# Fitting a nanobody to a DUF1330 domain-containing protein

A surface that mixes greasy side chains with exposed charges poses a chemical problem: a binder must cover the nonpolar atoms while leaving each charge a partner or access to water. The site on this DUF1330 domain-containing protein from Poribacteria bacterium was such a surface, built from helices and strands. All structures and binding effects here were computed, not measured.

Target: METRHMAAYVVVRLTITDPDGFGGYVAKGVPTVEASAGELVFRGQVVEELEGSSDHPMTAVLRFPDRASALEWYNSADYQEAVALRKAAADSVVLVYED

Starting nanobody: QVQLVESGGGSVQAGGSLRLSCAASGSILSIFAVGWFRQAPGKEREGVAALDMSRDKTYYADSVKGRFTVSLDNAKNTVYLQMNSLKPEDTALYYCAAGPDIRGDWSDESNYKYWGQGTQVTVSA

Predicted starting complex, target first:
């Protein structure tokens, strides 16, 4: 049986629908990432659509030591308070990947 | 904590070009606004250009429109100010500034929480 310590990546893709409200999400949510085991891998916007098209132009990727730490952050009380702000101001897809 | 480092300043003859860089590091997830400001000797600091990432908009002072362009390289966490057709009156210390959002007047310094130390641009006649 294979055992390994796999990093987890939270991939957030979003479209900002209310820029004024989105600032509230950033103000509340970003400190929770800084307080977690997570770190920013990159943040960017789509600049070229080589094949197909994207419904969500903005992407952020956060790396965590493992899936448990990513879920701990996502499910934390402080981050969950920010989620309502994000959903009110953006359409988003949030997925966790393991490498 | 966000740290901003400007580079690319220097001396150039009128009509020349320079590209300034502003490299951001630290907790940059909160940054959705970047502004360029300048201060000439004996004058108050003034807004030059800004990038509003939340609204996908750029802003320019009237004195630089058509000559200066702000752009973003997300891979390098770096904002550029391309300065073309430079004039002696563009001589100033240029600052990069960053913040969470642009509210009201884009050139209002209160929009920008973090500031670099500046890079000198000198344009000779």
């Amino acid at each position: 049986m294979e055992t390994r310590h796999m990093a987890a990546y939270v991939v957030v893709r979003l479209t900002i629908t209310d820029p004024d409200g989105f600032g509230g999400y950033v103000a509340k949510g970003v400190p929770t990432v800084e307080a977690s085991a997570g770190e920013l891998v990159f943040r960017g916007q789509v600049v070229e659509e080589l094949e197909g098209s994207s419904d969500h132009p903005m992407t952020a990727v956060l790396r965590f030591p493992d899936r448990a730490s990513a879920l701990e952050w996502y499910n934390s009380a402080d981050y969950q308070e920010a989620v309502a702000l994000r959903k009110a101001a953006a359409d988003s897809v949030v997925l966790v990947y393991e490498d | 904590q966000v740290q901003l480092v400007e580079s690319g300043g220097g001396s150039v003859q009128a009509g020349g070009s320079l590209r300034l860089s502003c490299a951001a590091s630290g907790s940059i997830l909160s940054i959705f606004a970047v502004g360029w400001f300048r201060q000439a000797p004996g004058k108050e600091r003034e807004g030059v250009a800004a990038l509003d990432m939340s609204r996908d908009k750029t802003y320019y002072a009237d004195s630089v429109k058509g000559r200066f362009t702000v752009s973003l390289d997300n891979a390098k966490n770096t904002v550029y100010l391309q300065m073309n057709s430079l004039k002696p009156e563009d001589t100033a210390l240029y600052y990069c500034a960053a913040g969470p959002d642009i509210r009201g007047d884009w050139s209002d310094e209160s929009n920008y929480k973090y500031w670099g130390q500046g890079t000198q641009v000198t344009v000779s006649a």

Numbering runs sequentially along each chain and follows no antibody scheme. Every swap was made in the binder, and each variant was compared with the template, the leading design at that point.

## Phe32→Trp

Phe32, in CDR1, lay against target Phe22, Val26, Arg43 and Met58. After the swap to tryptophan, the binder was predicted to bind more tightly, and the variant became the template. Trp32 kept those partners, and its larger ring probably filled the space between them better, although some contacts elsewhere were lost.

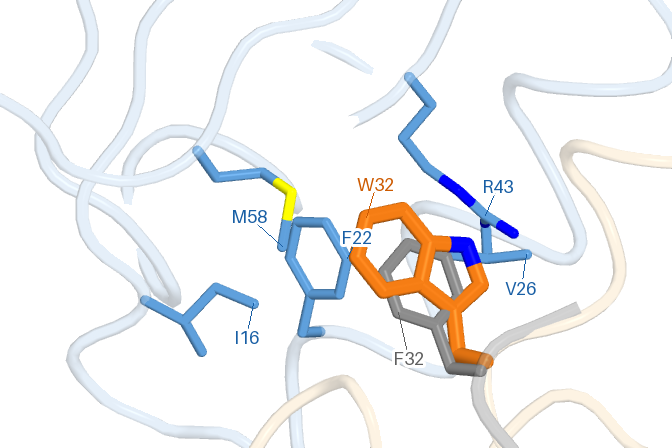
Phe32→Trp among target Phe22, Val26, Arg43 and Met58, with the old side chain gray, the new one orange and target residues blue. These views use one predicted model apiece and draw its polar contacts as dashes; only those that persist from model to model count as bonds in the text.

## Asp101→Gly

Asp101, in CDR3, sat close to the like charge of target Asp20. Changing it to glycine enhanced predicted binding, and the swap was kept. Gly101 made no steady contact, so relief of repulsion was a likely cause. Binder Pro100 also settled against target Gly23 and Val26.

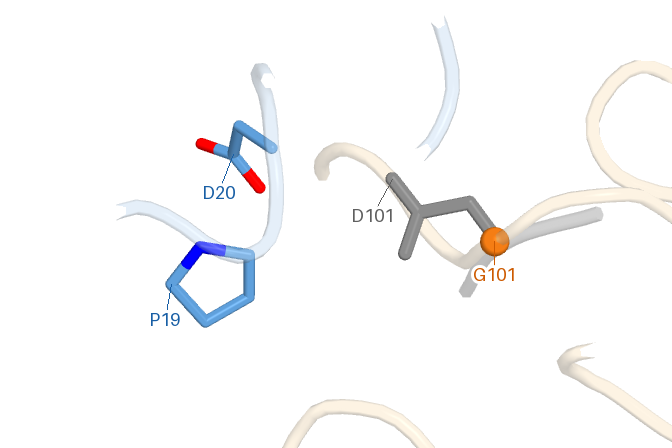
Asp101→Gly near target Pro19 and Asp20.

## Arg55→Lys

Consider Arg55, in CDR2, which rested on target Pro19 and formed a salt bridge with Asp20. Lysine hurt predicted binding badly. It kept the proline contact but lost the bridge, suggesting that arginine's reach and forked tip mattered beyond its charge.

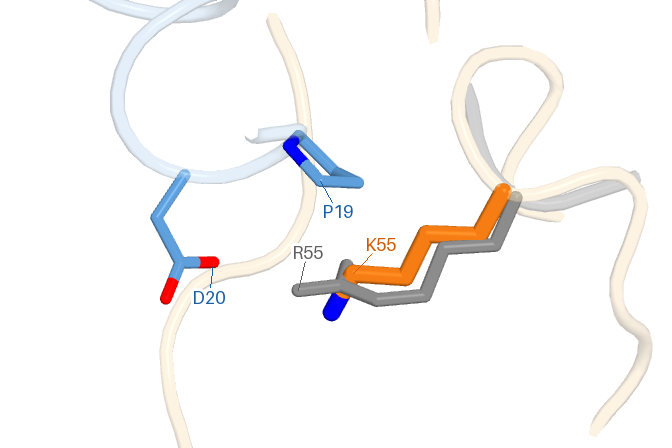
Arg55→Lys beside target Pro19 and Asp20.

## Ser27→Arg

Ser27, in CDR1, touched target Glu34 and hydrogen-bonded to it. The arginine variant showed a large loss of predicted affinity. Despite its complementary charge, Arg27 found no steady partner; it was probably too long to replace the close hydroxyl bond.

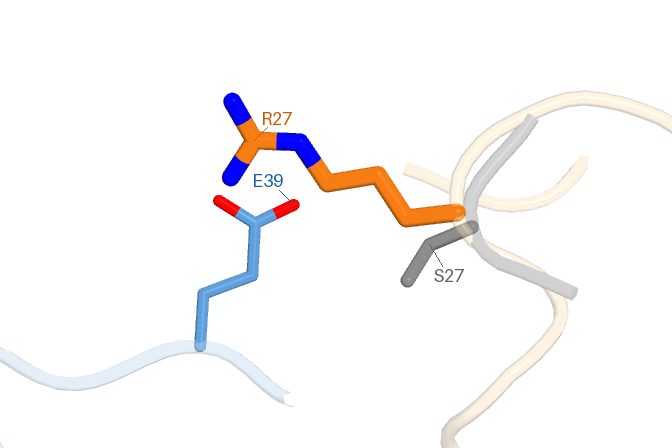
Ser27→Arg near target Glu39, with the old binder laid onto the new pose.

## Ser30→Thr

Ser30, in CDR1, only grazed target Val26, Val30 and Glu34. Against the template, threonine was predicted to make a far poorer binder. Thr30 pressed on target Val30, while binder Pro100 lost touch with target Gly23. The branched side chain may have crowded the helix.

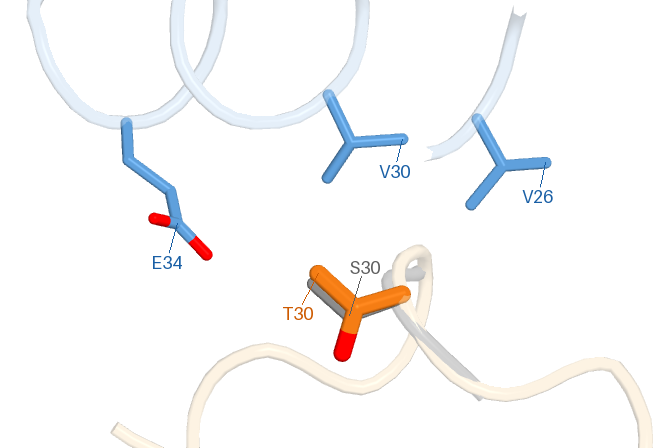
Ser30→Thr facing target Val26, Val30 and Glu34.

## Ile31→Tyr

Ile31, in CDR1, made a backbone hydrogen bond with target Arg43. For predicted binding, tyrosine was very harmful. The variant had no reliable pose, so it is only a guess that the ring disturbed the loop carrying that bond.

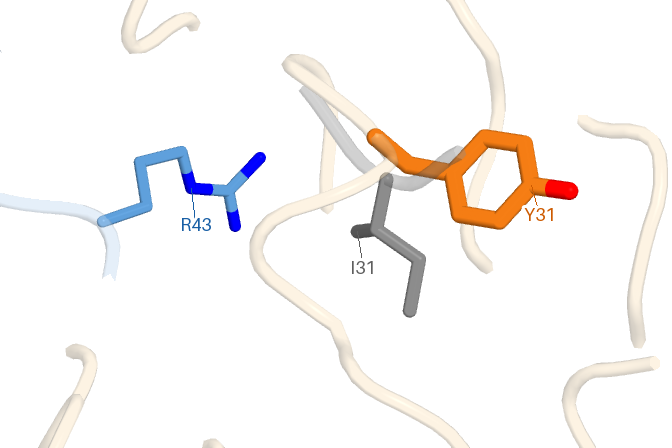
Ile31→Tyr near target Arg43, with the variant laid onto the template's pose.

## Leu29→Pro

Leu29, in CDR1, nestled against target Val30, Leu40 and Arg43. With proline there, the binder was expected to bind much more loosely. The pose shifted: Pro29 met target Leu40 and Val41 and made a backbone hydrogen bond with Arg43, but binder Ser27 lost its bond to target Glu34. Proline's rigid ring probably reshaped the loop.

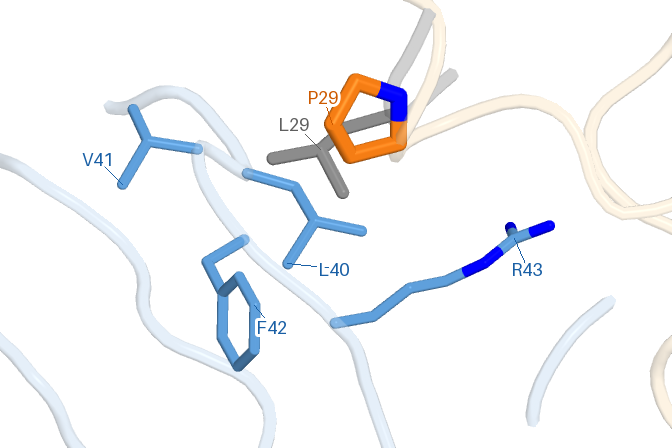
Leu29→Pro by target Leu40, Val41, Phe42 and Arg43, with the old binder laid onto the new pose.

## Trp32→Val

Trp32 spanned target Phe22, Val26, Arg43 and Met58. Changing it to valine severely impaired predicted binding. Only the contact with target Val26 survived. The order of tryptophan, then phenylalanine, then valine suggested that this position rewarded a broad ring.

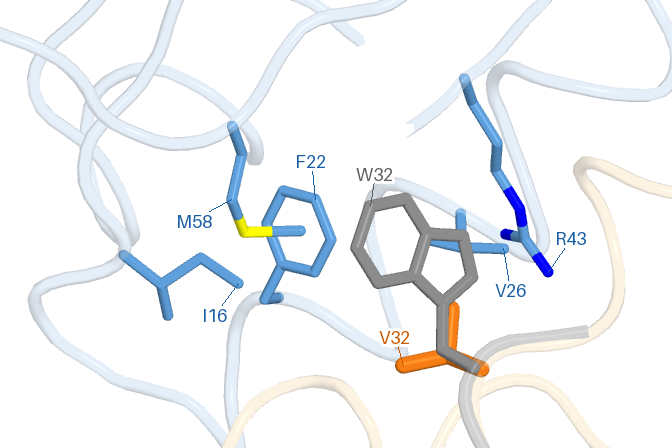
Trp32→Val among target Phe22, Val26, Arg43 and Met58.

## Ser30→Ala

Return to Ser30, at the fringe of target Val26, Val30 and Glu34. Alanine helped predicted binding and joined the template. It merely brushed the two valines, so the gain probably came from removing an unpaired hydroxyl without adding threonine's bulk.

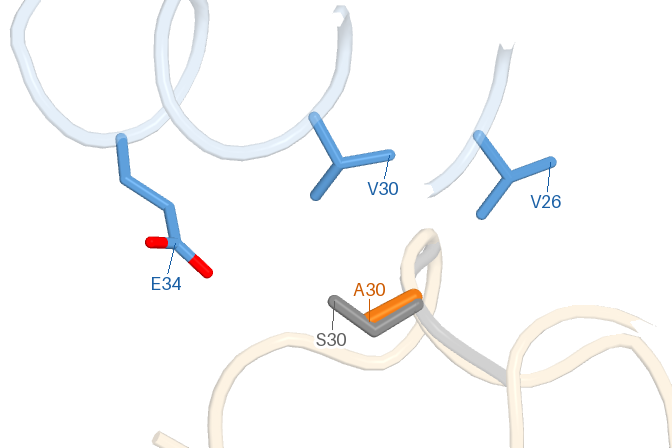
Ser30→Ala facing target Val26, Val30 and Glu34.

## Pro100→Asn

Pro100, in CDR3, leaned on target Gly23 and Val26. The asparagine variant had about the same predicted affinity and was not adopted. Asn100 kept both contacts and added target Ala27, so proline's ring seemed dispensable.

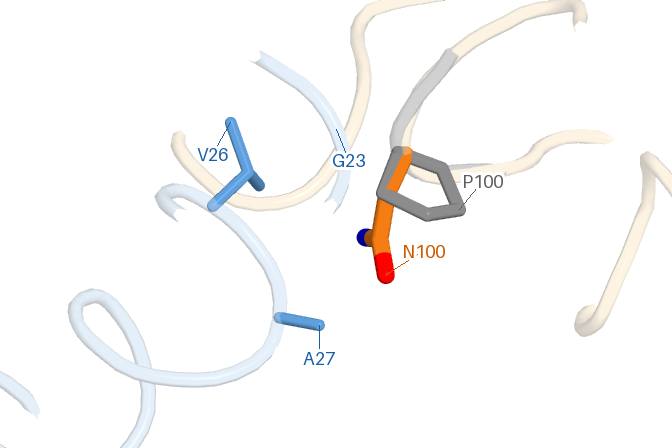
Pro100→Asn against target Gly23, Val26 and Ala27.

## Ile28→Leu + Leu29→Trp + Asp56→Gly

Ile28 touched target Leu40, Leu29 touched Val30 and Leu40, and Asp56 skimmed Gln45. Together the swaps were predicted to leave a much poorer binder than the template. No trustworthy pose emerged. Tryptophan may have been too large, but no single swap could be blamed.

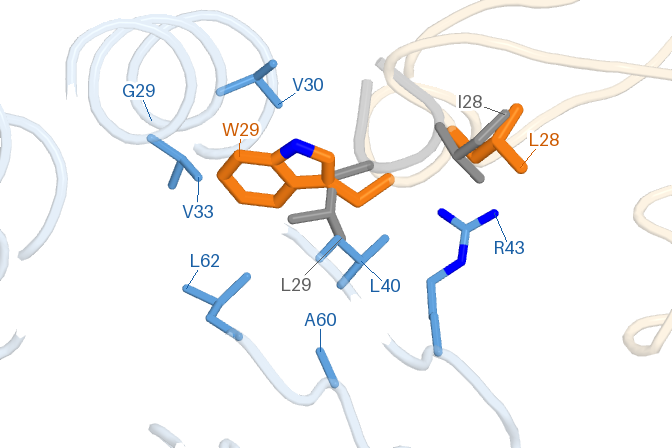
Leu29→Trp and Ile28→Leu near target Val30, Val33, Leu40 and Arg43.

## Ala30→Val + Met53→Ala + Arg103→Leu

Ala30 grazed target Val26 and Val30, Met53 grazed Arg43 and Gln45, and Arg103 lay against Asp20. For predicted binding, the combination was harmful. In a shifted pose, binder Val30 met target Val30 and Glu34, Ala53 had no steady partner, and Leu103 moved to target Ala27 and Lys28. Branching at position 30 and the lost positive charge were both plausible causes.

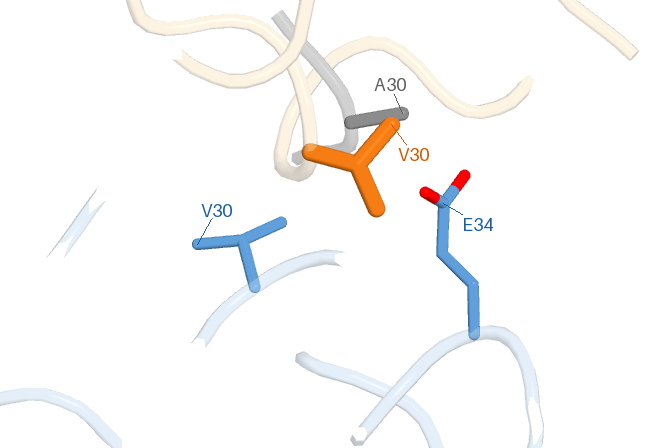
Ala30→Val by target Val30 and Glu34, with the old binder laid onto the new pose.

## Leu29→Ala

Leu29 sat between target Val30 and Leu40. After the swap to alanine, the binder was predicted to bind more loosely. Ala29 still reached both residues, but a methyl group presumably buried less of their nonpolar surface.

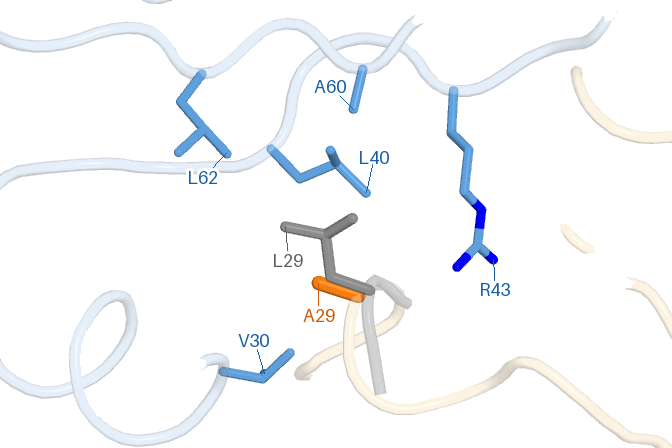
Leu29→Ala near target Val30, Leu40 and Arg43.

## Ile102→Met

Ile102, in CDR3, made only glancing contact with target Asp20. Changing it to methionine had no net predicted effect, and the template stood. Met102 just skimmed target Pro19 and Asp20, apparently too peripheral to matter.

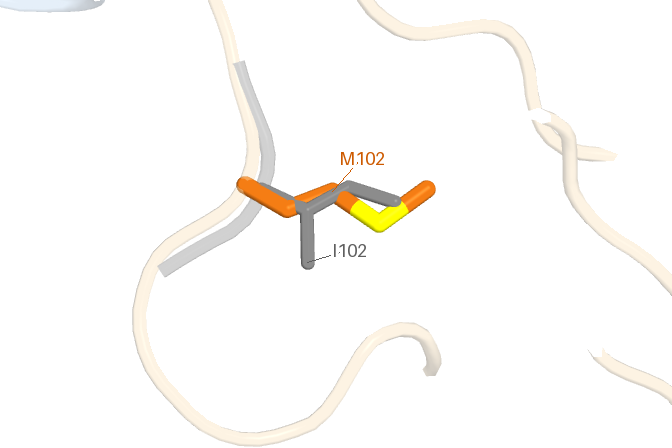
Ile102→Met, with no target residue close enough to be drawn.

## Pro100→Arg

Take Pro100 again, against target Gly23 and Val26. Arginine greatly hurt predicted binding, and the variant could not be placed with confidence. Since asparagine was tolerated, length or charge was a likelier problem than losing proline.

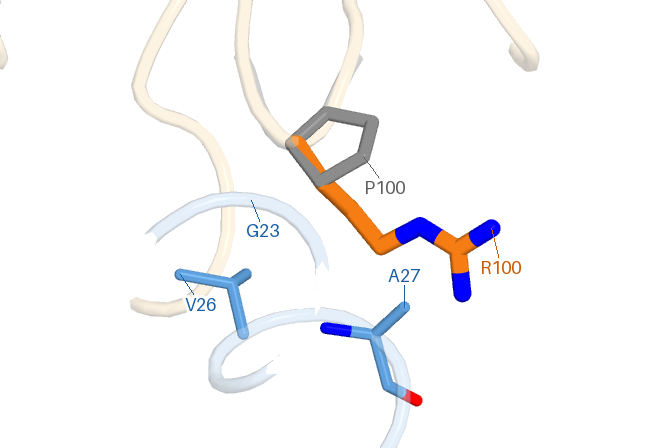
Pro100→Arg near target Gly23, Val26 and Ala27, with the variant laid onto the template's pose.

## Ser54→His

Ser54, in CDR2, rested on target Pro19. The histidine variant showed a steep loss of predicted affinity. His54 reached target Ile16, Pro19 and Phe22, but binder Trp32 lost contact with Phe22. The new ring may have competed with tryptophan for room.

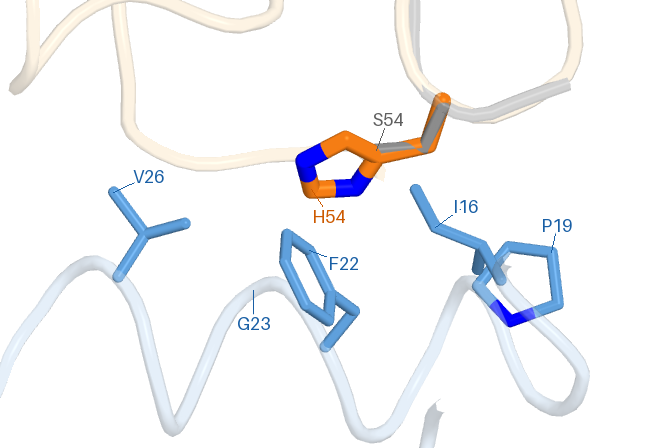
Ser54→His by target Ile16, Pro19 and Phe22.

## Ala33→Val + Ser54→Ala + Ile102→Met

Ala33 had no steady target contact, Ser54 touched target Pro19, and Ile102 grazed Asp20. Against the template, the trio was predicted to give a better binder, and all were carried forward. Val33 stayed off the target, Ala54 brushed target Ile16, Pro19 and Phe22, and Met102 remained peripheral. Binder Pro100 gained target Ala27. Alanine may have suited its nonpolar neighbors, but the credit could not be assigned; only Ile102→Met had been tried alone, without effect.

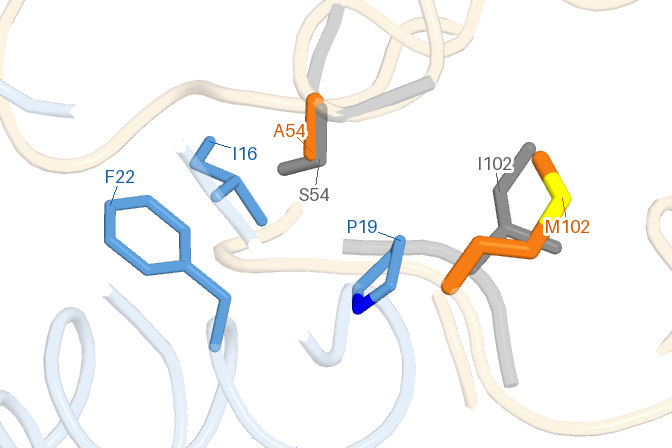
Ser54→Ala and Ile102→Met, shown with target Ile16, Pro19 and Phe22.

## Ile28→Phe + Leu29→Lys + Ile31→Val

Ile28 touched target Leu40, Leu29 touched Val30 and Leu40, and Ile31 bonded through its backbone to Arg43. For predicted binding, these swaps were detrimental. The pose moved, leaving Phe28 without a steady partner and Lys29 along target Leu40, Val41 and Phe42. Val31 kept its bond and Lys29 added one to target Arg43, but binder Ser27 left target Glu34. The new contacts apparently did not repay those lost.

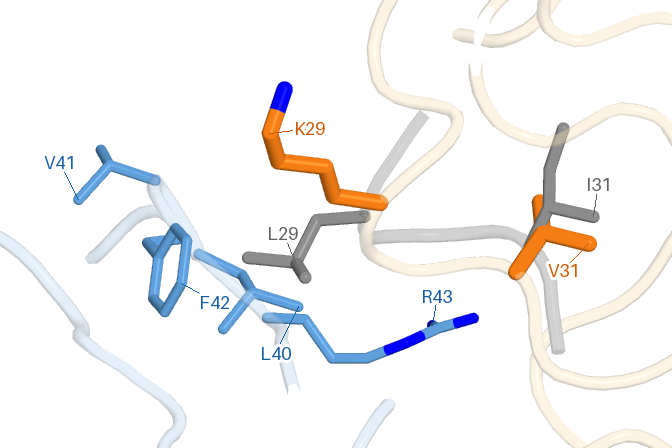
Leu29→Lys and Ile31→Val by target Leu40, Val41, Phe42 and Arg43, with the old binder laid onto the new pose.

## Leu29→Trp + Ile31→Arg + Ala54→Pro

Leu29 contacted target Val30 and Leu40, Ile31 bonded to Arg43, and Ala54 skimmed Ile16, Pro19 and Phe22. After these swaps, the binder was expected to bind far more loosely. With no dependable pose, added bulk, a charge near target Arg43 and a stiffened CDR2 all remained possible causes.

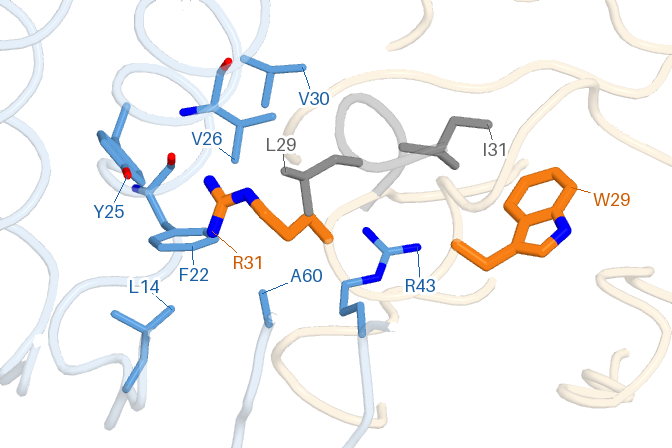
Leu29→Trp and Ile31→Arg near target Val26, Val30 and Arg43, with the variant laid onto the template's pose.

## The final design and what the site favored

The best design carried Ser30→Ala + Phe32→Trp + Ala33→Val + Ser54→Ala + Asp101→Gly + Ile102→Met. It was predicted to bind far better than the starting nanobody, with a confidently modelled interface.

Final nanobody: QVQLVESGGGSVQAGGSLRLSCAASGSILAIWVVGWFRQAPGKEREGVAALDMARDKTYYADSVKGRFTVSLDNAKNTVYLQMNSLKPEDTALYYCAAGPGMRGDWSDESNYKYWGQGTQVTVSA

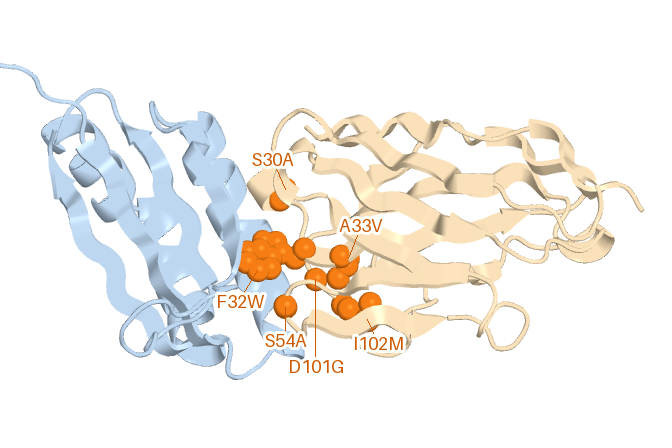
The final complex, with the target pale blue, the binder pale orange and side chains that differ from the start as orange spheres.

The predictions favored an interface carried largely by CDR1: a broad aromatic ring at binder position 32 against target Phe22, Val26, Arg43 and Met58, leucine at 29 against target Val30 and Leu40, and serine at 27 bonded to target Glu34. Binder Ile28 added contact with target Leu40, while Ile31 and framework Asn74 hydrogen-bonded to target Arg43. Near target Asp20, they favored arginine at binder position 55 and no acid at 101. Binder positions 30 and 54 did best with small side chains, and 100 accepted proline or asparagine.

They disfavored branching at binder position 30, proline or alanine at 29, and the bulky replacements tried at 27, 31, 54 and 100. Added contacts were a poor guide when they came at the expense of existing ones.